The target was an acyltransferase from Vibrio, or possibly a single domain of it, and the binder was an antibody Fv.

Target sequence: MKNVSFGSEPHLIEIRDEVTISFNVSFITHDGATWVFRDLYPNVTKFSPILVKKRAFIGANSTILPGVSIGERSIVAAGSVVTRDIPDQEVWGGVPARKIMTFENYLDKLGLEAYE

Starting Fv: VH: DVQLQESGPSLVKPSQTLSLTCSVTGDFIFFEDMSWIRKFPGNRLEYMGYVSYTGNTSYNPSLKSRISITRDTSKNQYYLDLNSVTTEDTATYYCANHDDPYWGQGTLVTVSA VL: DIVLTQSPATLSVTPGNSVSLSCRASQSVSLRLHWYQQKSHESPRLLIKYALDRVSGIPSRFRGRGRGTRFRLSINSVETEDFGMYFCQQGVDGQYTFGGGTKLEIK

Computed backbone of the complex, before any changes:
Amino acid sequence: MKNVSFGSEPHLIEIRDEVTISFNVSFITHDGATWVFRDLYPNVTKFSPILVKKRAFIGANSTILPGVSIGERSIVAAGSVVTRDIPDQEVWGGVPARKIMTFENYLDKLGLEAYE
Amino acid sequence: DVQLQESGPSLVKPSQTLSLTCSVTGDFIFFEDMSWIRKFPGNRLEYMGYVSYTGNTSYNPSLKSRISITRDTSKNQYYLDLNSVTTEDTATYYCANHDDPYWGQGTLVTVSA
Amino acid sequence: DIVLTQSPATLSVTPGNSVSLSCRASQSVSLRLHWYQQKSHESPRLLIKYALDRVSGIPSRFRGRGRGTRFRLSINSVETEDFGMYFCQQGVDGQYTFGGGTKLEIK
Repeated sequence: MKNVSFGSEPHLIEIRDEVTISFNVSFITHDGATWVFRDLYPNVTKFSPILVKKRAFIGANSTILPGVSIGERSIVAAGSVVTRDIPDQEVWGGVPARKIMTFENYLDKLGLEAYE
Repeated sequence: DVQLQESGPSLVKPSQTLSLTCSVTGDFIFFEDMSWIRKFPGNRLEYMGYVSYTGNTSYNPSLKSRISITRDTSKNQYYLDLNSVTTEDTATYYCANHDDPYWGQGTLVTVSA
Repeated sequence: DIVLTQSPATLSVTPGNSVSLSCRASQSVSLRLHWYQQKSHESPRLLIKYALDRVSGIPSRFRGRGRGTRFRLSINSVETEDFGMYFCQQGVDGQYTFGGGTKLEIK
């Protein structure tokens, strides 16, 4: 994993077995924008954990926001900003990331068979 | 070693609320999703629902008006509440890690007058 | 609602032989089909997730196949500890329906 940032709260991030994380991926466990309200609300920063489940793939240059899980055997397309939970076995992408297809449909697109 | 143990009453009267606790030892539940499953007499299994590590829930639609699944990370426990029970709710109740193969031993709950 | 039909209801086998258990869904469940084992007096144990993915610690003699509406669980060279009930479960419609089970017993 090259140039992967776990930020200031790495204990709030769990990466499970067989996960692949490509280049320049950032995990963000708190909303830094709340800092602009610190004069009015001194303890406003919110921290939320991130979970990346088994066999998930996170494409290059992606950002994972606080409080989301990335499902088992799911794919985050390169250049994505993940703002919501990604269910198991789905392909998501974009800014903000949205469902593109199921993992099964992705295999079909590549001409791969699940039976063999 | 991670262990899950169901506890609660073995006998509940119809129309009451069935409340069960799943206690976890050997690991913290902070990042874990947990499911409740039940087995009726006659070997029929029913998935009841789960609670995510962030507290979000997903319930079997057939139960969603009666079921509540919650967690307390400070006690390392999960809870099942099933309201308005009938004799058809007599079953062995299991808690299980949603993603891993860890299951509790199960607890038999009988609903009878 | 999605109905899962398992066949046969009972399968008798001599240890060392191989078997294949069937699960058929009333409508497509894609790859969202899971296999469980339950031995007498034990809790269910997850064997295969998402039709194909053997869970960590499950022996390689267990293999899942299929997608859509037709699924199989194969057990190569059945061992004495493999006897018990086998259930399939679908994971697409929130009910997470289980099949009725196949009993694997010694011949």

Numbering runs sequentially along each chain and follows no antibody scheme. Binder residues are marked VH or VL, and unmarked residues belong to the target. All structures and binding effects here were computed, and none was measured.

The site lay mostly on strands and loops. A largely nonpolar stretch, including L12, I13, P49, L51 and V68, sat alongside the basic R16 and K53, and faced VH. A more acidic region, including E72, D88 and E90, ran out to the helical E104 and D108, and faced VL. Each mutant was made from, and compared with, the best design so far, called the current lead.

## Mutant 1: VH F31Y

VH F31Y was predicted to weaken binding sharply. In CDR-H1, the phenylalanine had rested against L12, I13, E14 and P49, with a backbone hydrogen bond to R16. The mutant could not be placed on the target with confidence, so its contacts could not be read. Tyrosine adds only a hydroxyl, which may have been hard to accommodate in these mostly nonpolar surroundings. The starting design remained the current lead.

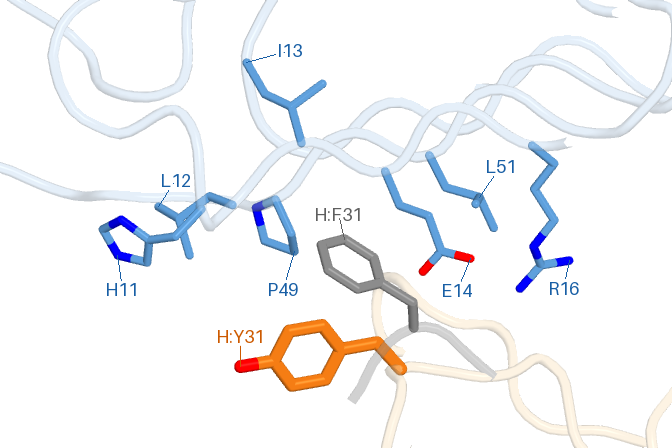
VH F31Y near target L12, I13, E14, R16 and P49, with the old side chain in gray, the new one in orange and target residues in blue. Throughout, dashed lines are the polar contacts of just the one model drawn; the discussion ignores those that don't recur across predictions.

## Mutant 2: VL S30A

VL S30A left computed binding about where it was. The CDR-L1 serine had hydrogen-bonded to E104, whereas alanine, lacking the hydroxyl, only grazed it. That bond appeared to be worth little, perhaps because water could replace it. The edit was not kept.

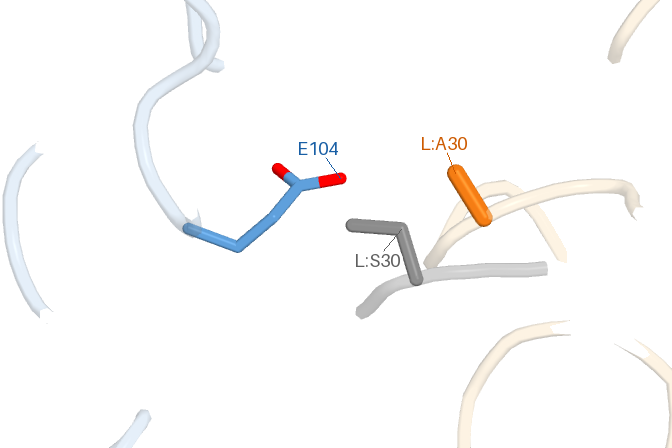
VL S30A beside target E104.

## Mutant 3: VL Y50Q

VL Y50Q scored level with the current lead. The CDR-L2 tyrosine had hydrogen-bonded to D88 and lain against D88 and Q89. Glutamine preserved the hydrogen bond and the packing on Q89, suggesting that a polar group could stand in for the ring. Elsewhere, VH Y53 gained a hydrogen bond to the P49 backbone and VL R63 paired with E116, without net benefit. The lead was unchanged.

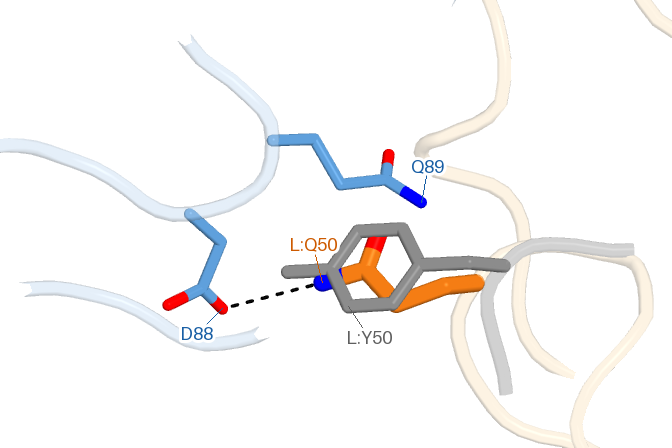
VL Y50Q with target D88 and Q89.

## Mutant 4: VH N56K

With VH N56K, computed binding went up. The CDR-H2 asparagine had hardly reached D85, while the longer, positively charged lysine formed a salt bridge with it. VH D99 also lost an unfavorable approach to E72, and VH Y53 gained a hydrogen bond to the P49 backbone. That bond had appeared in mutant 3 without an improvement, making the new charge pair the likelier explanation. This mutant became the current lead.

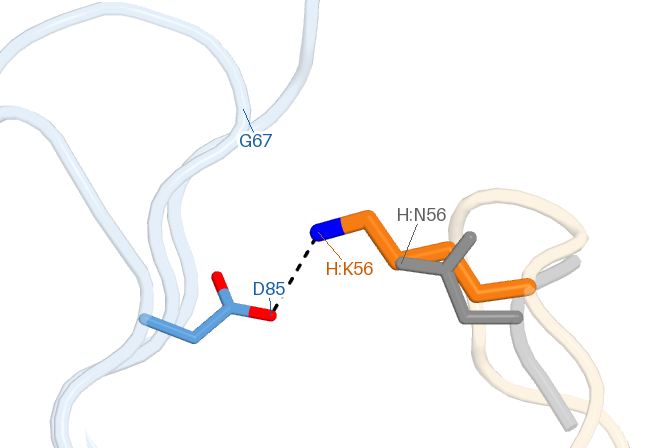
VH N56K with target G67 and D85.

## Mutant 5: VH D33E/Y53F

VH D33E/Y53F was predicted to strengthen binding. In CDR-H1, the longer glutamate kept the salt bridge that aspartate had made with target K53. In CDR-H2, VH Y53 had hydrogen-bonded to the backbone of P49, L51 and V68 while packing against P49, L51 and S69. Phenylalanine gave up those bonds but extended the packing to I50 and V68. VH T54 also settled against G67, while VH F31 lost touch with P49.

Closer nonpolar packing may have outweighed the lost hydrogen bonds, or glutamate may have met the lysine at a better angle. Neither edit was tried alone, so the credit could not be divided. Both joined VH N56K in the current lead.

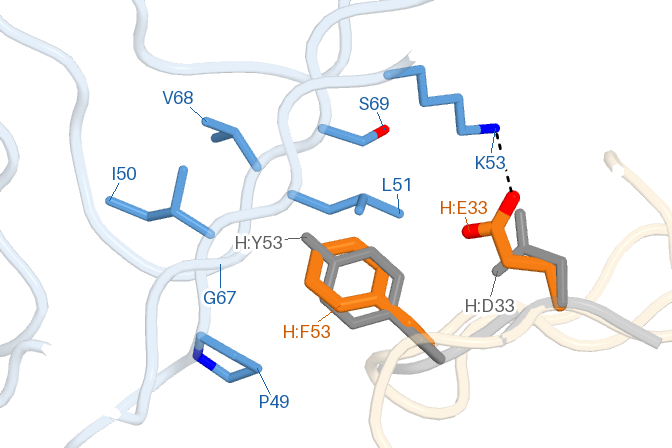
VH D33E/Y53F with target P49, I50, L51, K53, V68 and S69.

## Mutant 6: VH F53Q

VH F53Q scored far below the current lead. Phenylalanine had spanned P49, I50, L51, V68 and S69, and glutamine retained only L51. In addition, VH D99 and VL D53 came close to the like-charged E72, and VL R32 lost a hydrogen bond to the Q89 backbone. A flexible, polar side chain was probably a poor substitute for a flat ring on this largely nonpolar patch. VH F53 stayed.

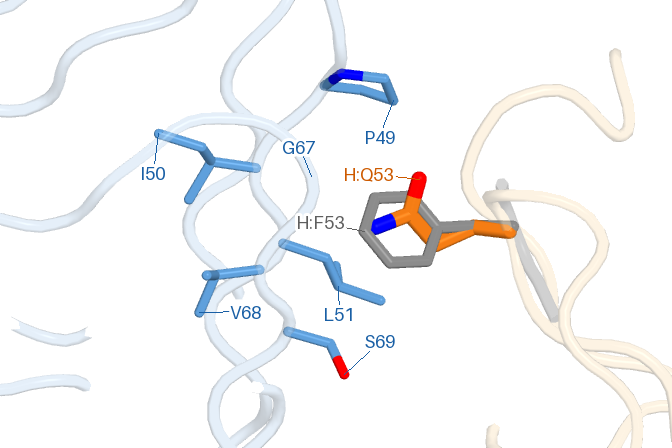
VH F53Q against target P49, I50, L51, V68 and S69.

## Mutant 7: VL D53L

VL D53L made no clear difference to predicted binding. The CDR-L2 aspartate had formed salt bridges with R55 and R73, and leucine simply leaned on R73. The hydrogen bond from VL R32 to the Q89 backbone also disappeared. Exposed salt bridges can contribute little once the cost of shedding water is paid, which may explain the even trade. The edit was set aside.

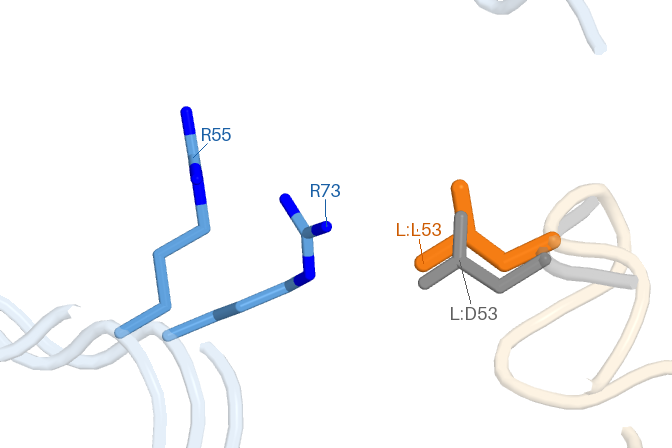
VL D53L with target R55 and R73.

## Mutant 8: VH F31Y / VL D53S

The combination VH F31Y / VL D53S was expected to be a weaker binder than the current lead. This time VH Y31 could be placed: it kept the packing on L12, I13 and E14 and the backbone bond to R16, and added a hydrogen bond to the H11 backbone. VL S53 gave up the salt bridges to R55 and R73 and only brushed the latter.

Losing those bridges had been tolerated in mutant 7, whereas the tyrosine had fared badly in mutant 1. Suspicion therefore fell on VH F31Y, although its contacts showed no obvious fault and a cost from the serine could not be excluded. Neither edit was kept.

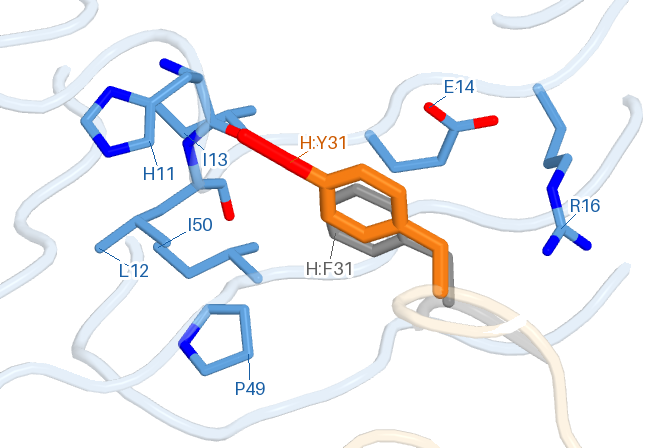
VH F31Y with target H11, L12, I13, E14 and R16.

## Mutant 9: VL L52F

Computed binding held steady with VL L52F. In the current lead, this CDR-L2 leucine lay against Y115, near the end of the target chain, and phenylalanine did the same. The ring found no additional partner, and the leucine was retained.

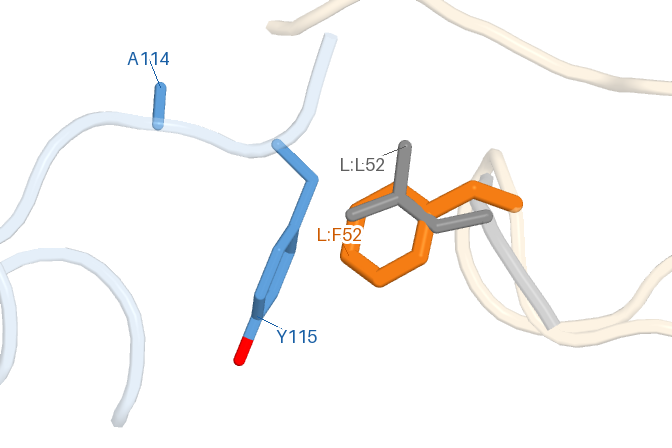
VL L52F beside target A114 and Y115.

## Mutant 10: VH E32Y / VL Y50H

VH E32Y / VL Y50H scored about the same as the current lead. The CDR-H1 glutamate had paired with R16 but also sat near the acidic E14. Tyrosine made no lasting target contact, so an attraction and a repulsion vanished together. VL H50 kept the hydrogen bond to D88 and the packing on D88 and Q89, and also touched E72. Elsewhere, VH F31 regained P49 and VH D99 drew near E72 again. Gains and losses may have offset each other, and neither edit was carried forward.

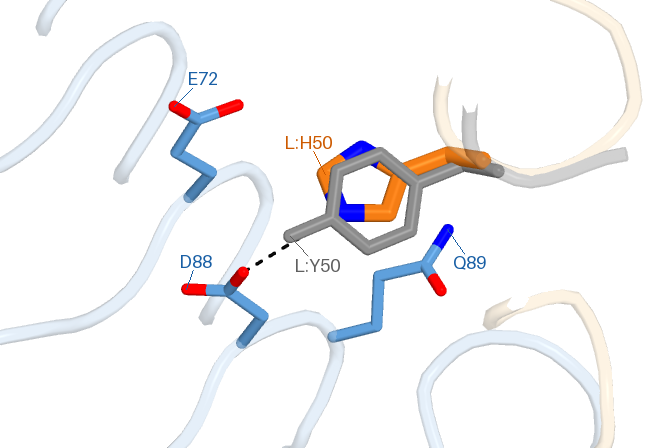
VL Y50H with target E72, D88 and Q89.

## Mutant 11: VH E32W

VH E32W was predicted neither to strengthen nor to weaken binding. Like tyrosine, tryptophan found no stable partner on the target. VH F31 again touched P49, and VL D53 moved close to E72. With this position edited alone, the result supported the idea that the glutamate's attraction to R16 was roughly balanced by repulsion from E14. The lead stood.

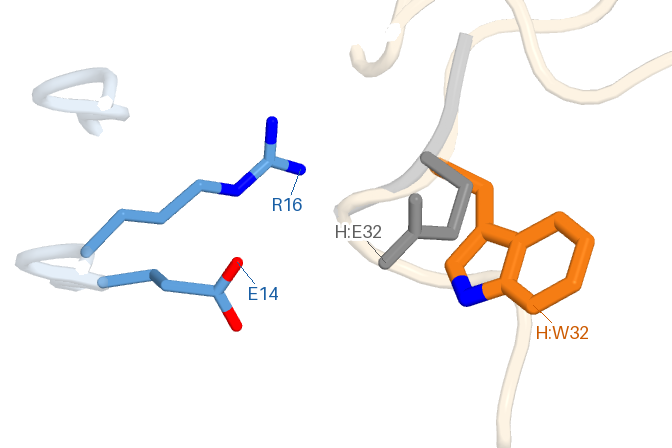
VH E32W near target E14 and R16.

## Mutant 12: VL L31I/L52W

VL L31I/L52W brought no appreciable change in computed binding. In CDR-L1, isoleucine rested on E104 as leucine had. VL W52 kept the contact with Y115, spread onto A114 and hydrogen-bonded to its backbone, while VL D53 approached the like-charged E72. The added contacts may have counted for little because chain ends are often mobile. Both edits were dropped.

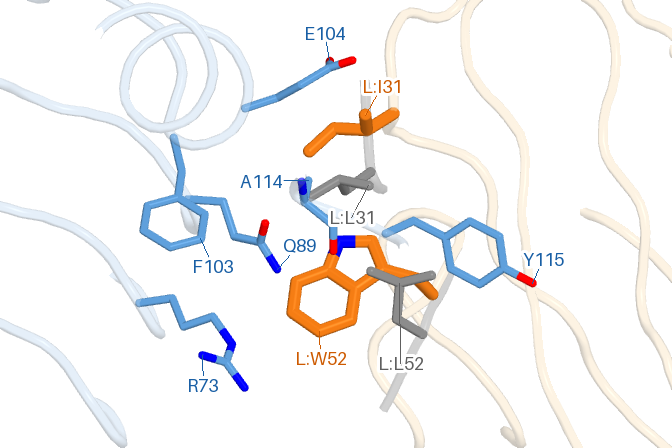
VL L31I/L52W with target E104, A114 and Y115.

## Mutant 13: VL L52S

VL L52S was expected to bind about as well as the current lead. Serine lost the packing on Y115 and made only glancing contact with E116, and VL R32 let go of the Q89 backbone. Since leucine, phenylalanine, tryptophan and serine all fared alike here, the target's tail seemed to contribute little. The lead did not change.

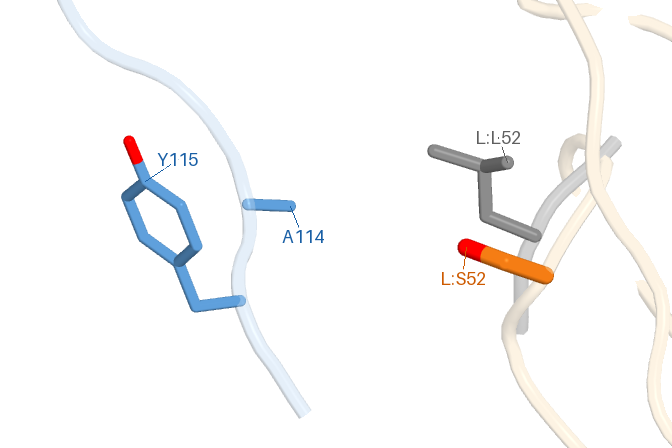
VL L52S near target A114 and Y115.

## Mutant 14: VH F53W/T54E

Computed binding went down steeply with VH F53W/T54E. Tryptophan lay against G67, V68 and S69, abandoning the contacts phenylalanine had made with P49, I50 and L51. VH T54 had packed on P49 and G67, but its replacement put a negative charge near D85, and the salt bridge from VH K56 to D85 was lost. VH F31 also shifted from I13 toward P49 and L51.

An oversized ring and charge repulsion were both plausible causes, and the paired edits could not separate them. Neither was adopted.

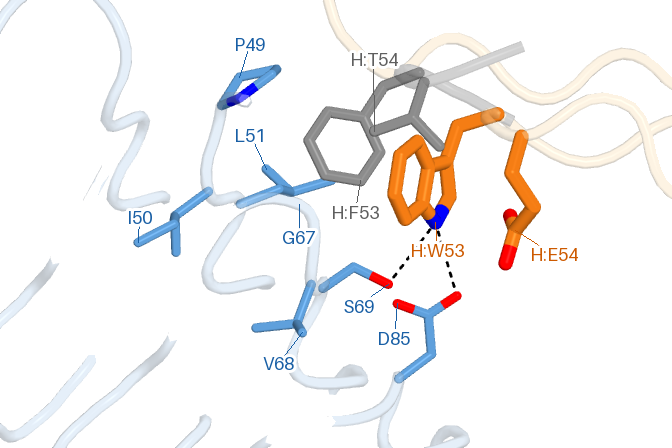
VH F53W/T54E with target P49, I50, L51, G67, V68, S69 and D85.

## Mutant 15: VH E33Y/D99G

VH E33Y/D99G was expected to be a much weaker binder. VH E33 had paired with target K53, and VH D99, in CDR-H3, with both K53 and R16. The tyrosine hydrogen-bonded to S69 instead, the glycine made no consistent contact, and VH F53 slipped off V68.

Leaving target K53 without an acidic partner probably cost far more than was saved by removing the repulsion between VH D99 and D88. Glycine may also have loosened the loop. The share of each edit remained unknown, and both acids were kept.

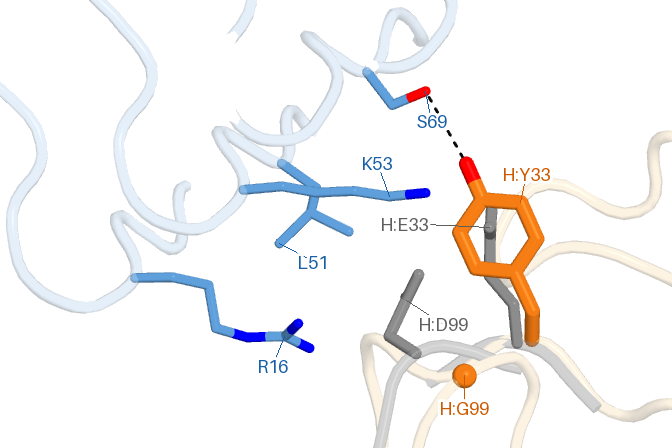
VH E33Y/D99G with target R16, L51, K53 and S69.

## Mutant 16: VH T54V / VL S30Y

Predicted binding was essentially unaltered by VH T54V / VL S30Y. Valine, close to threonine in shape, rested on P49 and G67 in the same way, suggesting that the hydroxyl was unnecessary. VL Y30 lost the hydrogen bond to E104 and scarcely touched it, much like alanine in mutant 2. The current lead stayed in place.

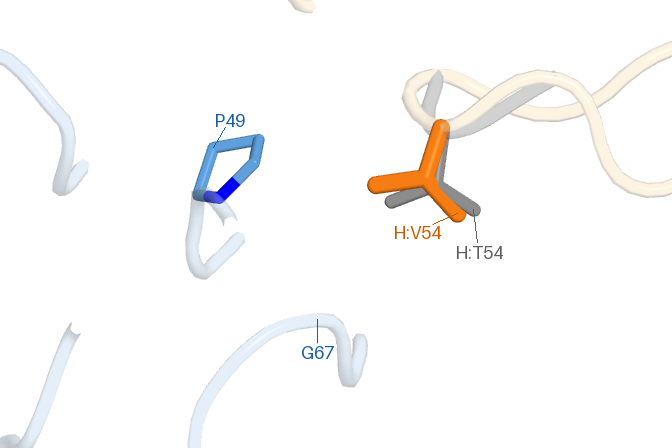
VH T54V with target P49 and G67.

## Mutant 17: VL R32S

VL R32S scored on a par with the current lead. The CDR-L1 arginine had hydrogen-bonded to the backbone of D88 and Q89, and had both packed against E90 and formed a salt bridge with it. Serine kept only a faint contact with Q89. The contacts did not explain why so much could be lost at no evident cost. The edit was not kept.

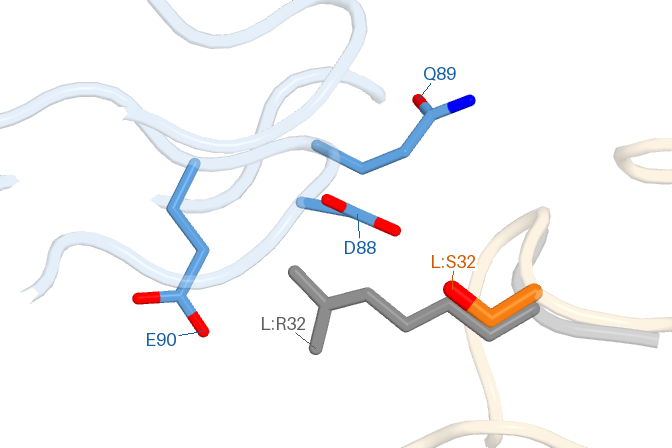
VL R32S with target D88, Q89 and E90.

## The final design

The best design was mutant 5, which carried VH D33E/Y53F/N56K and an unchanged VL. It was predicted to bind far more strongly than the starting Fv, with moderate confidence in the modelled interface.

Final Fv: VH: DVQLQESGPSLVKPSQTLSLTCSVTGDFIFFEEMSWIRKFPGNRLEYMGYVSFTGKTSYNPSLKSRISITRDTSKNQYYLDLNSVTTEDTATYYCANHDDPYWGQGTLVTVSA VL: DIVLTQSPATLSVTPGNSVSLSCRASQSVSLRLHWYQQKSHESPRLLIKYALDRVSGIPSRFRGRGRGTRFRLSINSVETEDFGMYFCQQGVDGQYTFGGGTKLEIK

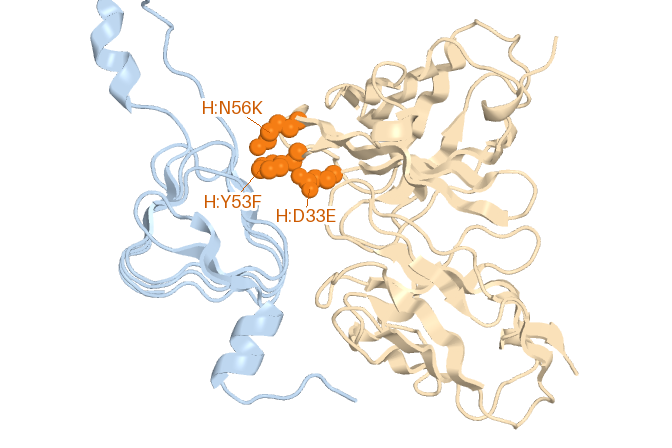
The whole final complex, with the target in pale blue, the binder in pale orange and the side chains that differ from the start as orange spheres.

## What the predictions favored

In the predictions, VH carried the interface. They favored phenylalanine at VH 31, against L12, I13 and E14, and at VH 53, across P49, I50, L51, V68 and S69. Around these rings they favored complementary charges: lysine at VH 56 for D85, and acids at VH 33 and VH 99 for target K53 and R16, though the acids were only removed together. At VH 54, the compact, uncharged threonine and valine both suited P49 and G67.

The changes to avoid were tyrosine at VH 31, glutamine at VH 53, tryptophan at VH 53 combined with an acid at VH 54, and the joint loss of the acids facing target K53.

VH 32 and VL 30, 31, 32, 50, 52 and 53 tolerated substitution without offering a predicted gain, even where salt bridges or hydrogen bonds came and went. VH F30 and the framework residues VL K49 and VL R67 also contacted the target but were never edited, so their importance remained unknown. Overall, the predictions favored well-fitted nonpolar rings on the target's hydrophobic stretch, with opposite charges placed at nearby K53 and D85.